# Substitutions in a Minibinder Against a Bacterial Pyrophosphokinase

The target is 2-amino-4-hydroxy-6-hydroxymethyldihydropteridine pyrophosphokinase from Muribaculaceae; the sequence shown may be one domain of it.

Target sequence: MKIFLNLGSNLGCREEMLGRAVALIRGALPGRAVCSRMIETQAWGYESDNPFLNVGMTVEPECALSPMEVLRMVEGIQRELDPSPHRDEAGGYIDRAIDIDIIAIDDVVMDTPELTLPHPRMHLREFVLVPMAELAPDWCHPRFGLRVDEMAGDEPNGADG

Starting binder sequence: MDRYEEEIEKLEEFAERLLEEYMRERGERPNKKSLKFLRRYLNFVWLYEPEREEEIDYEEIVRAIRIFLKIIKRR

Modelled complex:
């Protein structure tokens, strides 16, 4: 099985946080894992906000997991890295330093309150599509019948397309 | 009428106009089934999230329509 993840950070030492998340995922899911190059979004045009740094990750675990087992693992790592995602009166605001999203698991189609696969907005997000196209350009979206490189490649006025 | 419902109607109208424009540029016409499929696609993707805190990004709708055109060409 092949799991597609997208990891993002916009707070603190973004590269270190992403590196810690990748390491925890590799430890929790022994097998083959490959990371994309990191991509920064909103670095240009957002002077008052911290830009996001995103990395795509594929994992082929040695032992098969259900989609819900993958979700629980991701949620556990998320909590370990960012233990207080909610506000608390003693500490004030607690921002999220890391977001770990499950983009796809093979060609699984799933639509439950807890988990939608593939991610319903993956096709709208450059920070998802560009890393995923690097890692698996020929992955075919099971709902849309399009390869990820087909979703990543076009501009609105695609004169040559 | 709820403000959220009114905003969704405006977004649906914008998406329908954009689809009609793109299809007309290609010498095609949308039919009722294509417009119904568009509404289901937008509803599936995100446009009817009642807890949305920010205004819906019309640039995301443009990207959604570009991908929708590719989907219907395969059908």
């Amino acid at each position: 099985m092949k799991i597609f993840l997208n990891l993002g950070s916009n707070l603190g030492c973004r590269e270190e946080m992403l590196g810690r998340a990748v390491a925890l995922i590799r430890g929790a899911l022994p097998g083959r894992a490959v990371c994309s190059r990191m991509i920064e979004t909103q670095a240009w045009g957002y002077e008052s906000d911290n830009p996001f740094l995103n990395v795509g990750m594929t994992v082929e675990p040695e032992c098969a997991l259900s989609p819900m087992e993958v979700l629980r693992m991701v949620e556990g790592i998320q909590r370990e890295l960012d233990p207080s995602p909610h506000r608390d009166e003693a500490g004030g605001y607690i921002d999220r330093a890391i977001d770990i999203d499950i983009i796809a698991i093979d060609d699984v189609v799933m639509d439950t309150p807890e988990l939608t696969l593939p991610h319903p907005r993956m096709h709208l997000r450059e920070f998802v599509l560009v890393p995923m196209a690097e890692l698996a350009p020929d992955w075919c979206h099971p709902r849309f019948g399009l390869r990820v490189d087909e979703m990543a490649g076009d501009e609105p006025n695609g004169a040559d397309g | 009428m709820d403000r959220y419902e009114e905003e969704i109607e405006k977004l649906e109208e914008f998406a329908e106009r954009l689809l009609e424009e793109y299809m007309r540029e290609r010498g095609e016409r949308p039919n009722k089934k294509s417009l119904k499929f568009l509404r289901r696609y937008l509803n599936f993707v995100w446009l009817y999230e009642p807890e949305r805190e920010e205004e819906i990004d019309y640039e995301e709708i443009v990207r959604a329509i570009r991908i929708f055109l590719k989907i219907i060409k395969r059908r």

All structures and effects described here are computed, the effects by comparing modelled interfaces between variants, and none has been measured.

## 1. F44V + K70M + R74K

The first step makes three substitutions in the starting design, the first parent. Phe44, in the binder's second helix, packs against the target's Pro120 and Arg143. Lys70 and Arg74 lie in the third helix. Lys70 packs on target Leu146 and Asp154, hydrogen-bonds to the backbone of Glu150 and forms a salt bridge with Asp154. Arg74 packs on Leu146, hydrogen-bonds to the backbone of Gly145 and pairs with the acidic Glu150.

Together the changes are predicted to be damaging, and the parent is kept. The variant's placement is too uncertain for new contacts to be read. One likely contributor is K70M, since methionine has no charge to offer Asp154, but the three effects cannot be separated.

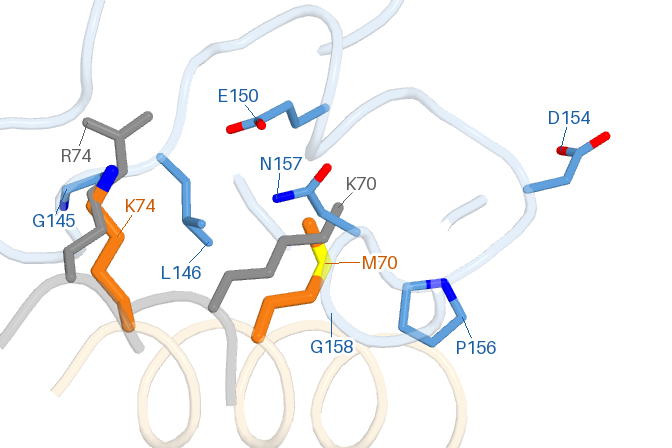
Close-up of K70M and R74K, with the old side chains in gray, the new ones in orange and target residues, including Leu146, Glu150 and Asp154, in blue. These views use one predicted model apiece and draw its polar contacts as dashes; the description keeps to bonds found in a majority of the models.

## 2. F44Y

Here Phe44 changes alone. In the parent its ring rests on target Pro120 and Arg143, in the loops that face the binder's second helix. Tyrosine keeps the ring and adds a hydroxyl group.

The substitution is predicted to improve binding, and F44Y is carried into the new parent. Tyr44 still packs on Pro120 and Arg143, now also meets Phe144, and its side chain hydrogen-bonds to the backbone of Pro118. The likely reason is that tyrosine keeps the aromatic packing while adding a polar contact.

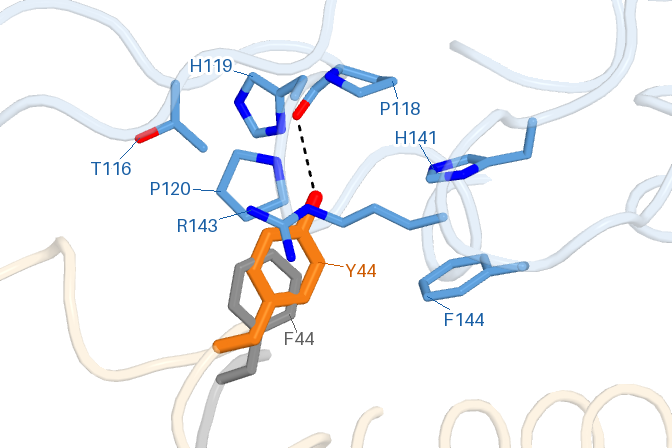
Close-up of F44Y, with target residues including Pro118, Pro120, Arg143 and Phe144.

## 3. E49K + E60R

Glu49 sits in the loop after the second helix and forms a salt bridge with the target's Arg121. Glu60, in the third helix, makes only slight contact with target Leu124 and Arg125. Both substitutions replace a negative charge with a positive one.

The pair is predicted to be strongly damaging, so the parent stands. The whole binder shifts in the model. Lys49 keeps only a hydrogen bond from its own backbone to Arg121, while Arg60 packs on the target's Trp44. A plausible reason is charge: lysine at position 49 faces Arg121 with a like charge where glutamate had an opposite one. How much E60R adds is unknown.

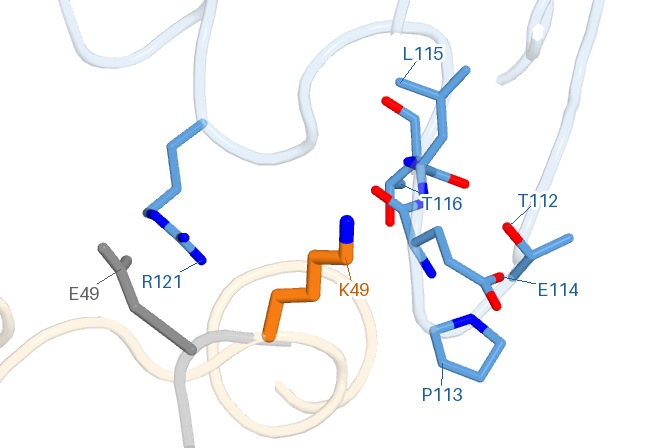
Close-up of E49K, with target residues including Pro113, Thr116 and Arg121.

## 4. Y48E + R66Y + K70L

Tyr48, at the start of the loop after helix two, packs on target Asp111. In the third helix, Arg66 packs on Pro156, and Lys70 packs on Leu146, hydrogen-bonds to the backbone of Glu150 and pairs with Asp154.

This combination is predicted to impair binding severely and is dropped. No reliable arrangement emerges for the three new side chains. Leucine cannot replace the charge pairing of Lys70 with Asp154, which may be part of the loss; the step does not show which substitution matters most.

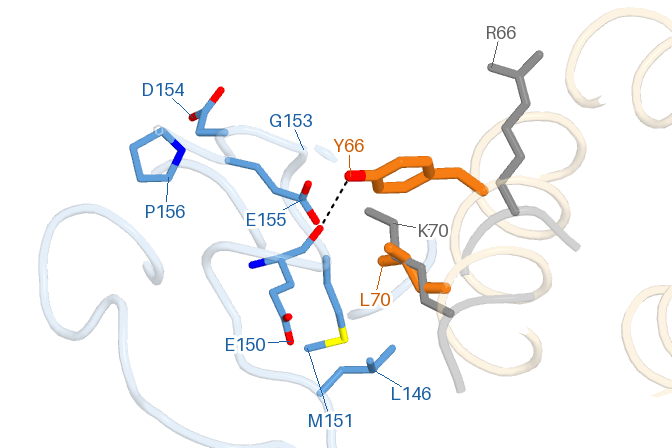
Close-up of K70L and R66Y, with target residues including Leu146, Glu150, Asp154 and Pro156.

## 5. R66Y

This step tests one of those substitutions by itself. Arg66 packs on the target's Pro156, near the acidic residues Asp154 and Glu155. Tyrosine is also large, but it is aromatic and uncharged.

Alone, R66Y is predicted to be highly damaging, and the parent keeps its arginine. The new side chain has no dependable position in the model. Loss of a positive charge beside an acidic stretch is a reasonable inference, though the single packing contact listed for Arg66 does not account for so large an effect.

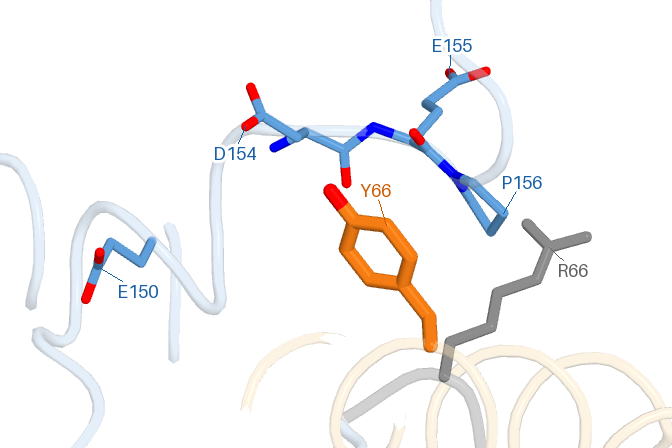
Close-up of R66Y, with target residues Glu150, Asp154, Glu155 and Pro156.

## 6. D57Y + R66Q

Asp57 lies in the loop before the third helix, just within reach of the target's Trp44. Arg66 again starts from its packing on Pro156. One substitution adds an aromatic ring at the edge of the interface; the other swaps arginine for a shorter, neutral, polar side chain.

The pair is predicted to be strongly damaging and is not kept. Neither new residue can be placed with confidence. Glutamine, like tyrosine in the previous step, lacks arginine's positive charge, which may explain part of the loss, but D57Y could also contribute.

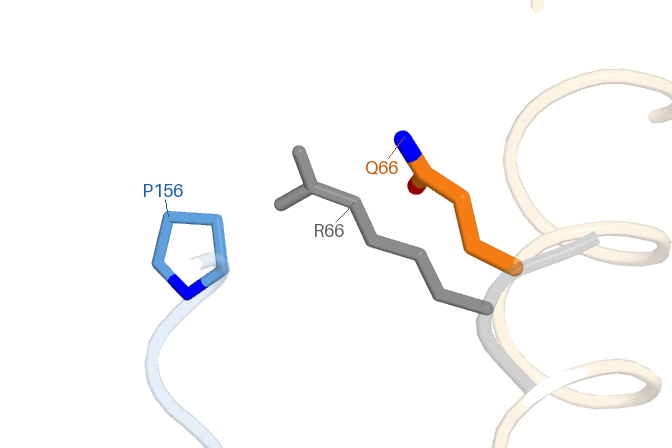
Close-up of R66Q laid onto the earlier design's pose, with target residue Pro156.

## 7. Y44Q + R66F + I67L

Tyr44 packs on target Pro120, Arg143 and Phe144, and its side chain hydrogen-bonds to the backbone of Pro118. Arg66 packs on Pro156. Its neighbor Ile67 packs on His123 and Met151, both in the target's helices.

Binding is predicted to be heavily impaired, and all three substitutions are set aside. The model offers no trustworthy contacts for the variant. Glutamine can still form hydrogen bonds but has no aromatic ring to lay against Pro120 and Phe144, a likely cost. The step cannot divide the loss among the three positions.

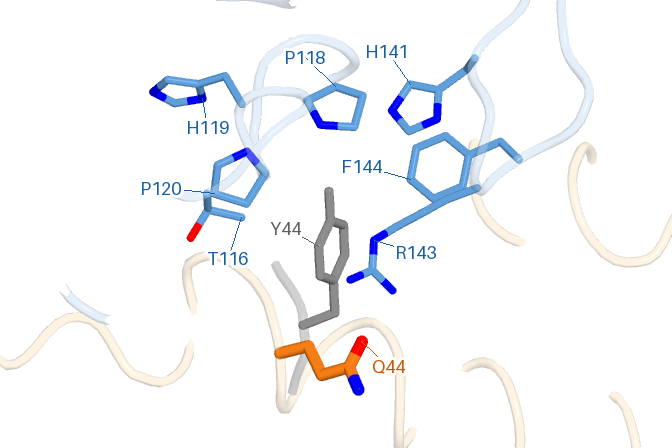
Close-up of Y44Q laid onto the earlier design's pose, with target residues including Pro118, Pro120, Arg143 and Phe144.

## 8. A64F

Ala64 is in the third helix, where its small side chain only just reaches the target's Leu124. Phenylalanine offers much more greasy surface but also needs much more room.

The substitution is predicted to be severely damaging, and alanine stays. The position of Phe64 is unresolved. Since this is a single change, the loss belongs to it, and the simplest inference is size: the bulky ring probably does not fit where alanine sits close to the target.

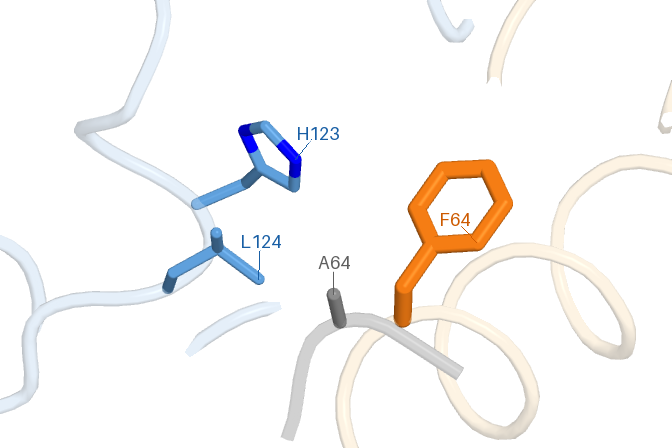
Close-up of A64F, with target residues His123 and Leu124.

## 9. E60L + I67E

Glu60 lightly contacts target Leu124 and Arg125. Ile67, farther along the same helix, packs on His123 and Met151. The step swaps character at both places, making position 60 greasy and position 67 acidic.

The result is predicted to be strongly damaging, and the parent is unchanged. Neither side chain settles into a confident position. Glutamate at 67 would bring a charge to a spot where isoleucine packs on Met151, a poor match for a nonpolar neighbor. That is the likelier problem, but E60L is not tested separately.

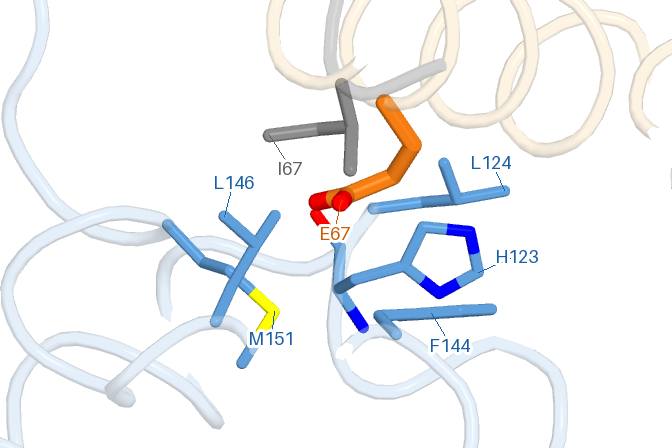
Close-up of I67E laid onto the earlier design's pose, with target residues including His123, Leu146 and Met151.

## 10. D57T + R66Y

Asp57, in the loop before helix three, lies at the margin of target Trp44, and Arg66 packs on Pro156. Threonine removes the charge at 57 without adding much bulk, while tyrosine returns at position 66.

The combination is predicted to impair binding greatly and is discarded. The model again gives no firm contacts for the new residues. R66Y is strongly damaging by itself in step 5, so it is enough to account for the result; what D57T does cannot be told from this step.

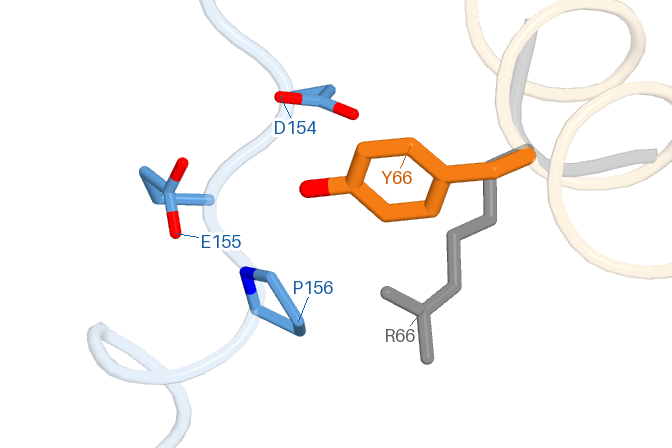
Close-up of R66Y, with target residues Asp154, Glu155 and Pro156.

## 11. E51Y + R63K

Glu51, in the loop between the second and third helices, has no lasting contact with the target. Arg63, in the third helix, packs on Leu124, and its side chain hydrogen-bonds to that residue's backbone. The second substitution keeps the positive charge.

Together they are predicted to be advantageous, and both join the parent. Tyr51 packs on target Thr116, His119 and Pro120, and its backbone hydrogen-bonds to Arg121. Lys63 repeats the contacts of Arg63. Tyr44 also gains packing on Thr116, while Glu49 loses its salt bridge with Arg121. The new aromatic packing at 51 is the likelier source of the gain, although neither change is tested alone.

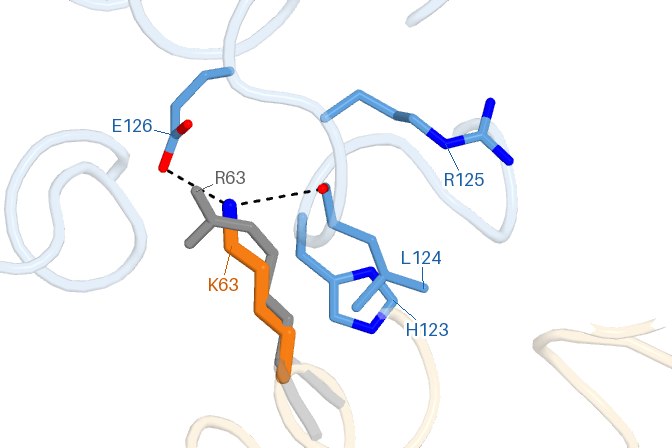
Close-up of R63K, with target residues His123, Leu124, Arg125 and Glu126.

## 12. E54V

Glu54 lies in the same loop as Tyr51 and has no steady contact with the target in the current parent. Valine replaces its negative charge with a small, greasy side chain.

The substitution is predicted to be damaging, so glutamate is retained. Val54 touches nothing on the target either, but the binder's pose shifts. Glu49 regains its salt bridge with Arg121, while Tyr44 loses its packing on Thr116 and Tyr51 loses its backbone hydrogen bond to Arg121. Those losses may outweigh the gain, but the contacts do not show why a change at 54 moves the binder.

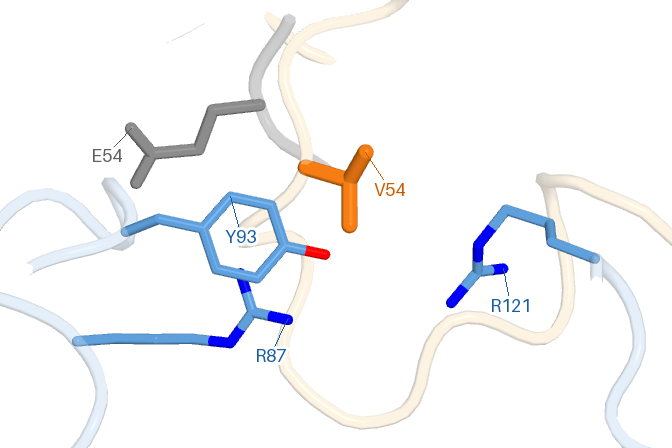
Close-up of E54V, with the old binder laid onto the new pose and target residues Arg87, Tyr93 and Arg121.

## 13. V45T + W46F + Y48S

Three neighbors at the end of helix two and the start of the loop change together. Val45 packs on target Arg121 and His123 and makes a backbone hydrogen bond to Arg121. Trp46 packs on Arg121 and Leu124. Tyr48 packs on Asp111 and Thr116.

The trio is predicted to improve binding and is carried forward. Thr45 keeps the backbone hydrogen bond, adds one to His123 and packs on His123 and Leu124. Phe46 packs on Leu124 and makes a backbone hydrogen bond to Arg121. Ser48 packs on Thr116 and Pro120. Nearby, Pro50 now packs on Pro113, Glu55 makes a backbone hydrogen bond to Arg121, and Lys63 bonds to the backbone of Met151. Threonine's polar group beside His123 may help, but the gain belongs to the set.

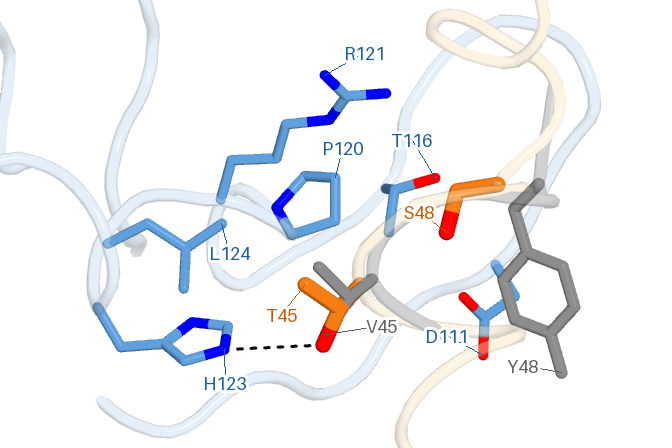
Close-up of V45T and Y48S, with target residues including Thr116, Pro120, Arg121 and His123.

## 14. I67V

Ile67 packs on the target's His123 and Met151 from the third helix. Valine has the same branched, greasy character but is slightly smaller.

This change is predicted to be tolerated, with binding about the same, and isoleucine remains in the parent. Val67 keeps its packing on His123 but no longer reaches Met151. The shared nonpolar character probably preserves most of what matters here.

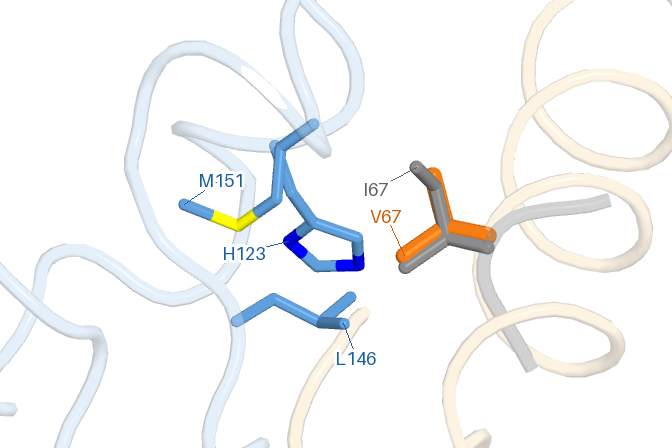
Close-up of I67V, with target residues His123, Leu146 and Met151.

## 15. D57T

Asp57 has no steady contact with the target in the current parent. The threonine seen earlier alongside R66Y is now tried alone.

It is predicted to be neutral, and the parent keeps aspartate. Thr57 also stays clear of the target, while Lys63 gains packing on Asp154. With no direct contact made or lost at 57, little change is unsurprising.

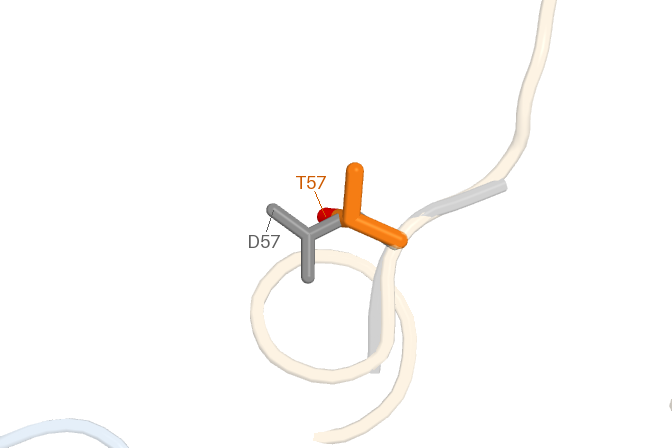
Close-up of D57T, where no target residue is close enough to be drawn.

## 16. S48G + R74E

Ser48 packs on target Thr116 and Pro120. Arg74, near the end of the third helix, packs on Leu146 and forms a salt bridge with Glu150. Glycine removes the side chain at 48; glutamate reverses the charge at 74.

The pair is predicted to be damaging and is rejected. Gly48 has no steady contact, though the backbone of Glu49 gains a hydrogen bond to Thr116. Glu74 now sits close to Glu150, and repulsion between these like charges is a likely cause. The share due to S48G remains open.

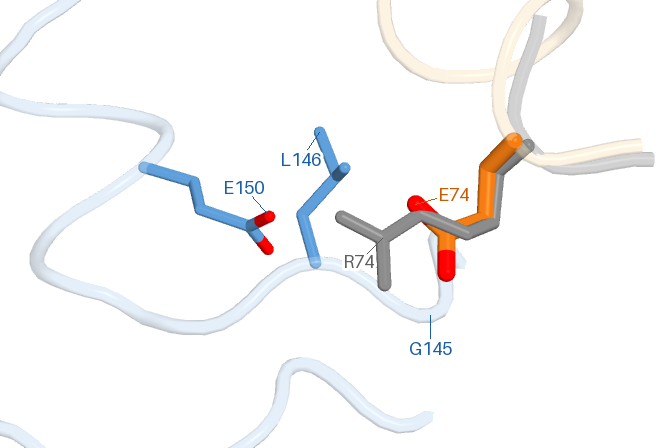
Close-up of R74E, with target residues Gly145, Leu146 and Glu150.

## 17. K63R

Lys63 packs on target Leu124, forms a salt bridge with Glu126 and hydrogen-bonds to the backbone of Met151. Arginine, the original residue here, restores a larger side chain with the same charge.

The swap is predicted to make no real difference, and lysine stays in the parent. Arg63 keeps the packing on Leu124 but loses the other two contacts. Glu60 gains packing on Trp44, and Tyr51 loses its backbone hydrogen bond to Arg121. The listed losses would suggest a cost, so the contacts do not fully explain the even result.

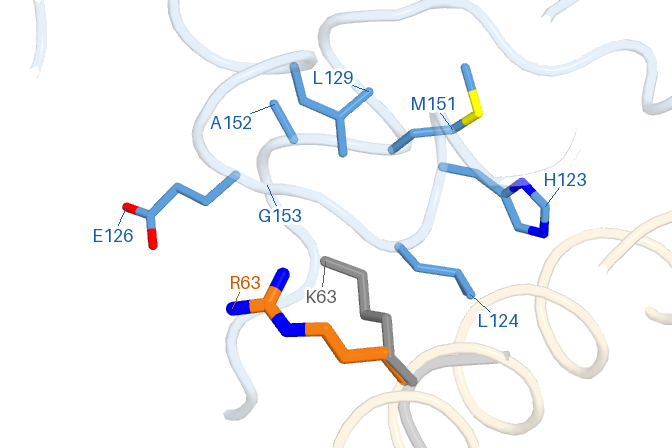
Close-up of K63R, with target residues including Leu124, Glu126 and Met151.

## 18. S48N + E54L + A64E

Ser48 packs on Thr116 and Pro120. Glu54 now forms salt bridges with target Arg121 and Arg125. Ala64 lies at the edge of Leu124. The substitutions enlarge the side chain at 48, remove the charge at 54 and add one at 64.

The combination is predicted to be strongly damaging and goes no further. Its new contacts cannot be read with confidence. Leucine cannot pair with the two arginines as glutamate does, which probably contributes, but the other two changes may matter as much.

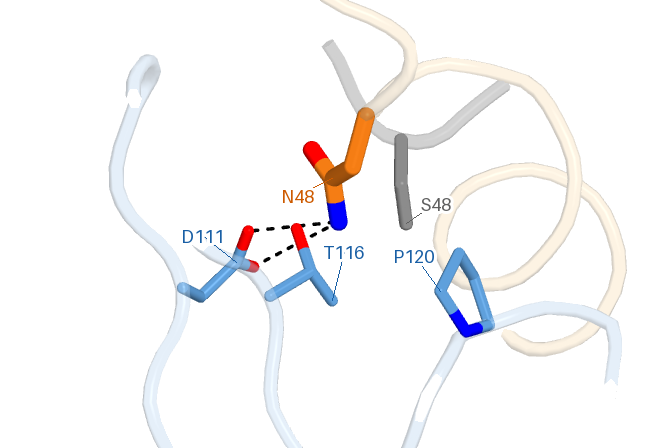
Close-up of S48N, with target residues Asp111, Thr116 and Pro120.

## 19. Y41K + E49V

Tyr41, in the second helix, hydrogen-bonds to target His123 and packs on His123 and Phe144. Glu49, in the loop, packs on Pro113. Lysine replaces a ring with a flexible charged chain, and valine removes a negative charge.

Together they are predicted to impair binding severely, and the parent is retained. The variant has no settled pose. Lysine has no aromatic ring to pack on Phe144 and His123, a likely source of loss, though E49V is not separated from it.

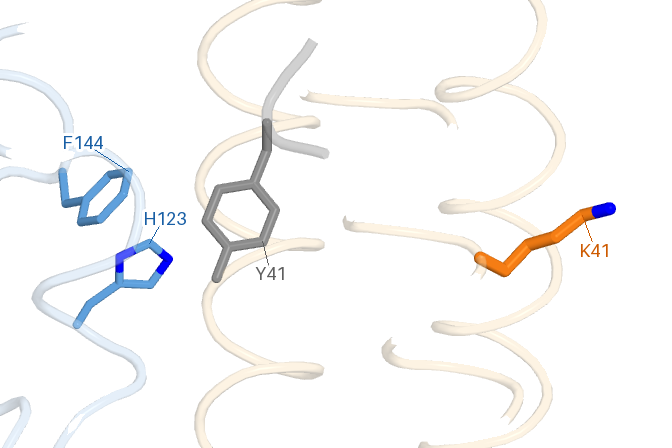
Close-up of Y41K laid onto the earlier design's pose, with target residues His123 and Phe144.

## The final design

The best design is the parent from step 13. It carries F44Y, V45T, W46F, Y48S, E51Y and R63K, and is predicted to bind far better than the starting design.

Final binder sequence: MDRYEEEIEKLEEFAERLLEEYMRERGERPNKKSLKFLRRYLNYTFLSEPYREEEIDYEEIVKAIRIFLKIIKRR

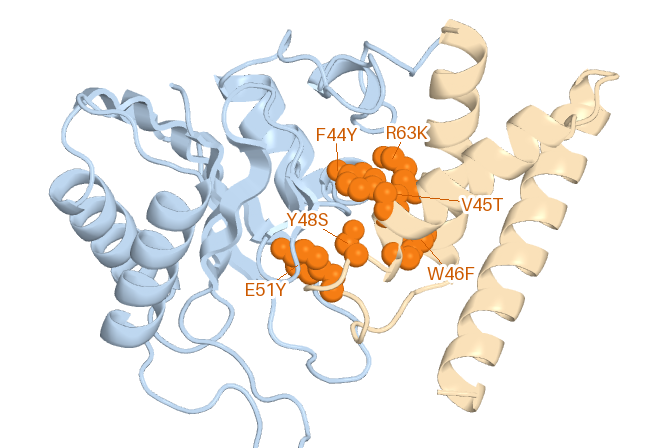
The whole final complex, with the target in pale blue, the binder in pale orange and the side chains that differ from the start as orange spheres.

## What this target wants from a binder

The predictions favor aromatic side chains against the target's loops around Pro120 and Phe144. Tyr44 is the clearest case, because F44Y helps alone. Tyr41 and Tyr51 appear to play similar parts, though each is tested only in company. Thr45, Phe46 and Ser48 suit the neighboring surface as a set; their separate merits are unknown.

In the third helix, the predictions favor a nonpolar, branched residue at 67, where isoleucine and valine perform alike, and a small one at 64, where phenylalanine is strongly damaging. Position 63 accepts lysine or arginine. Arginine at 66 looks important, since R66Y alone is strongly damaging, even though the final model shows no steady contact there. Lys70 and Arg74 face an acidic patch that includes Glu150, so positive charge is the sensible choice, with the caution that both are changed only in combinations.

The target's Arg121 and Arg125 favor negative charge nearby. Glu54 is worth keeping, as E54V alone is damaging, and E49K fails in a pair that puts a positive charge near Arg121. Position 57 appears free to vary, at least to threonine.

What to avoid, on these predictions, is bulk at 64, loss of arginine at 66 and loss of the acid at 54. Less certainly, because the evidence comes from combined changes, it is also wise to avoid losing the ring at 41 or 44, placing a charge at 67, or placing an acid at 74 beside Glu150.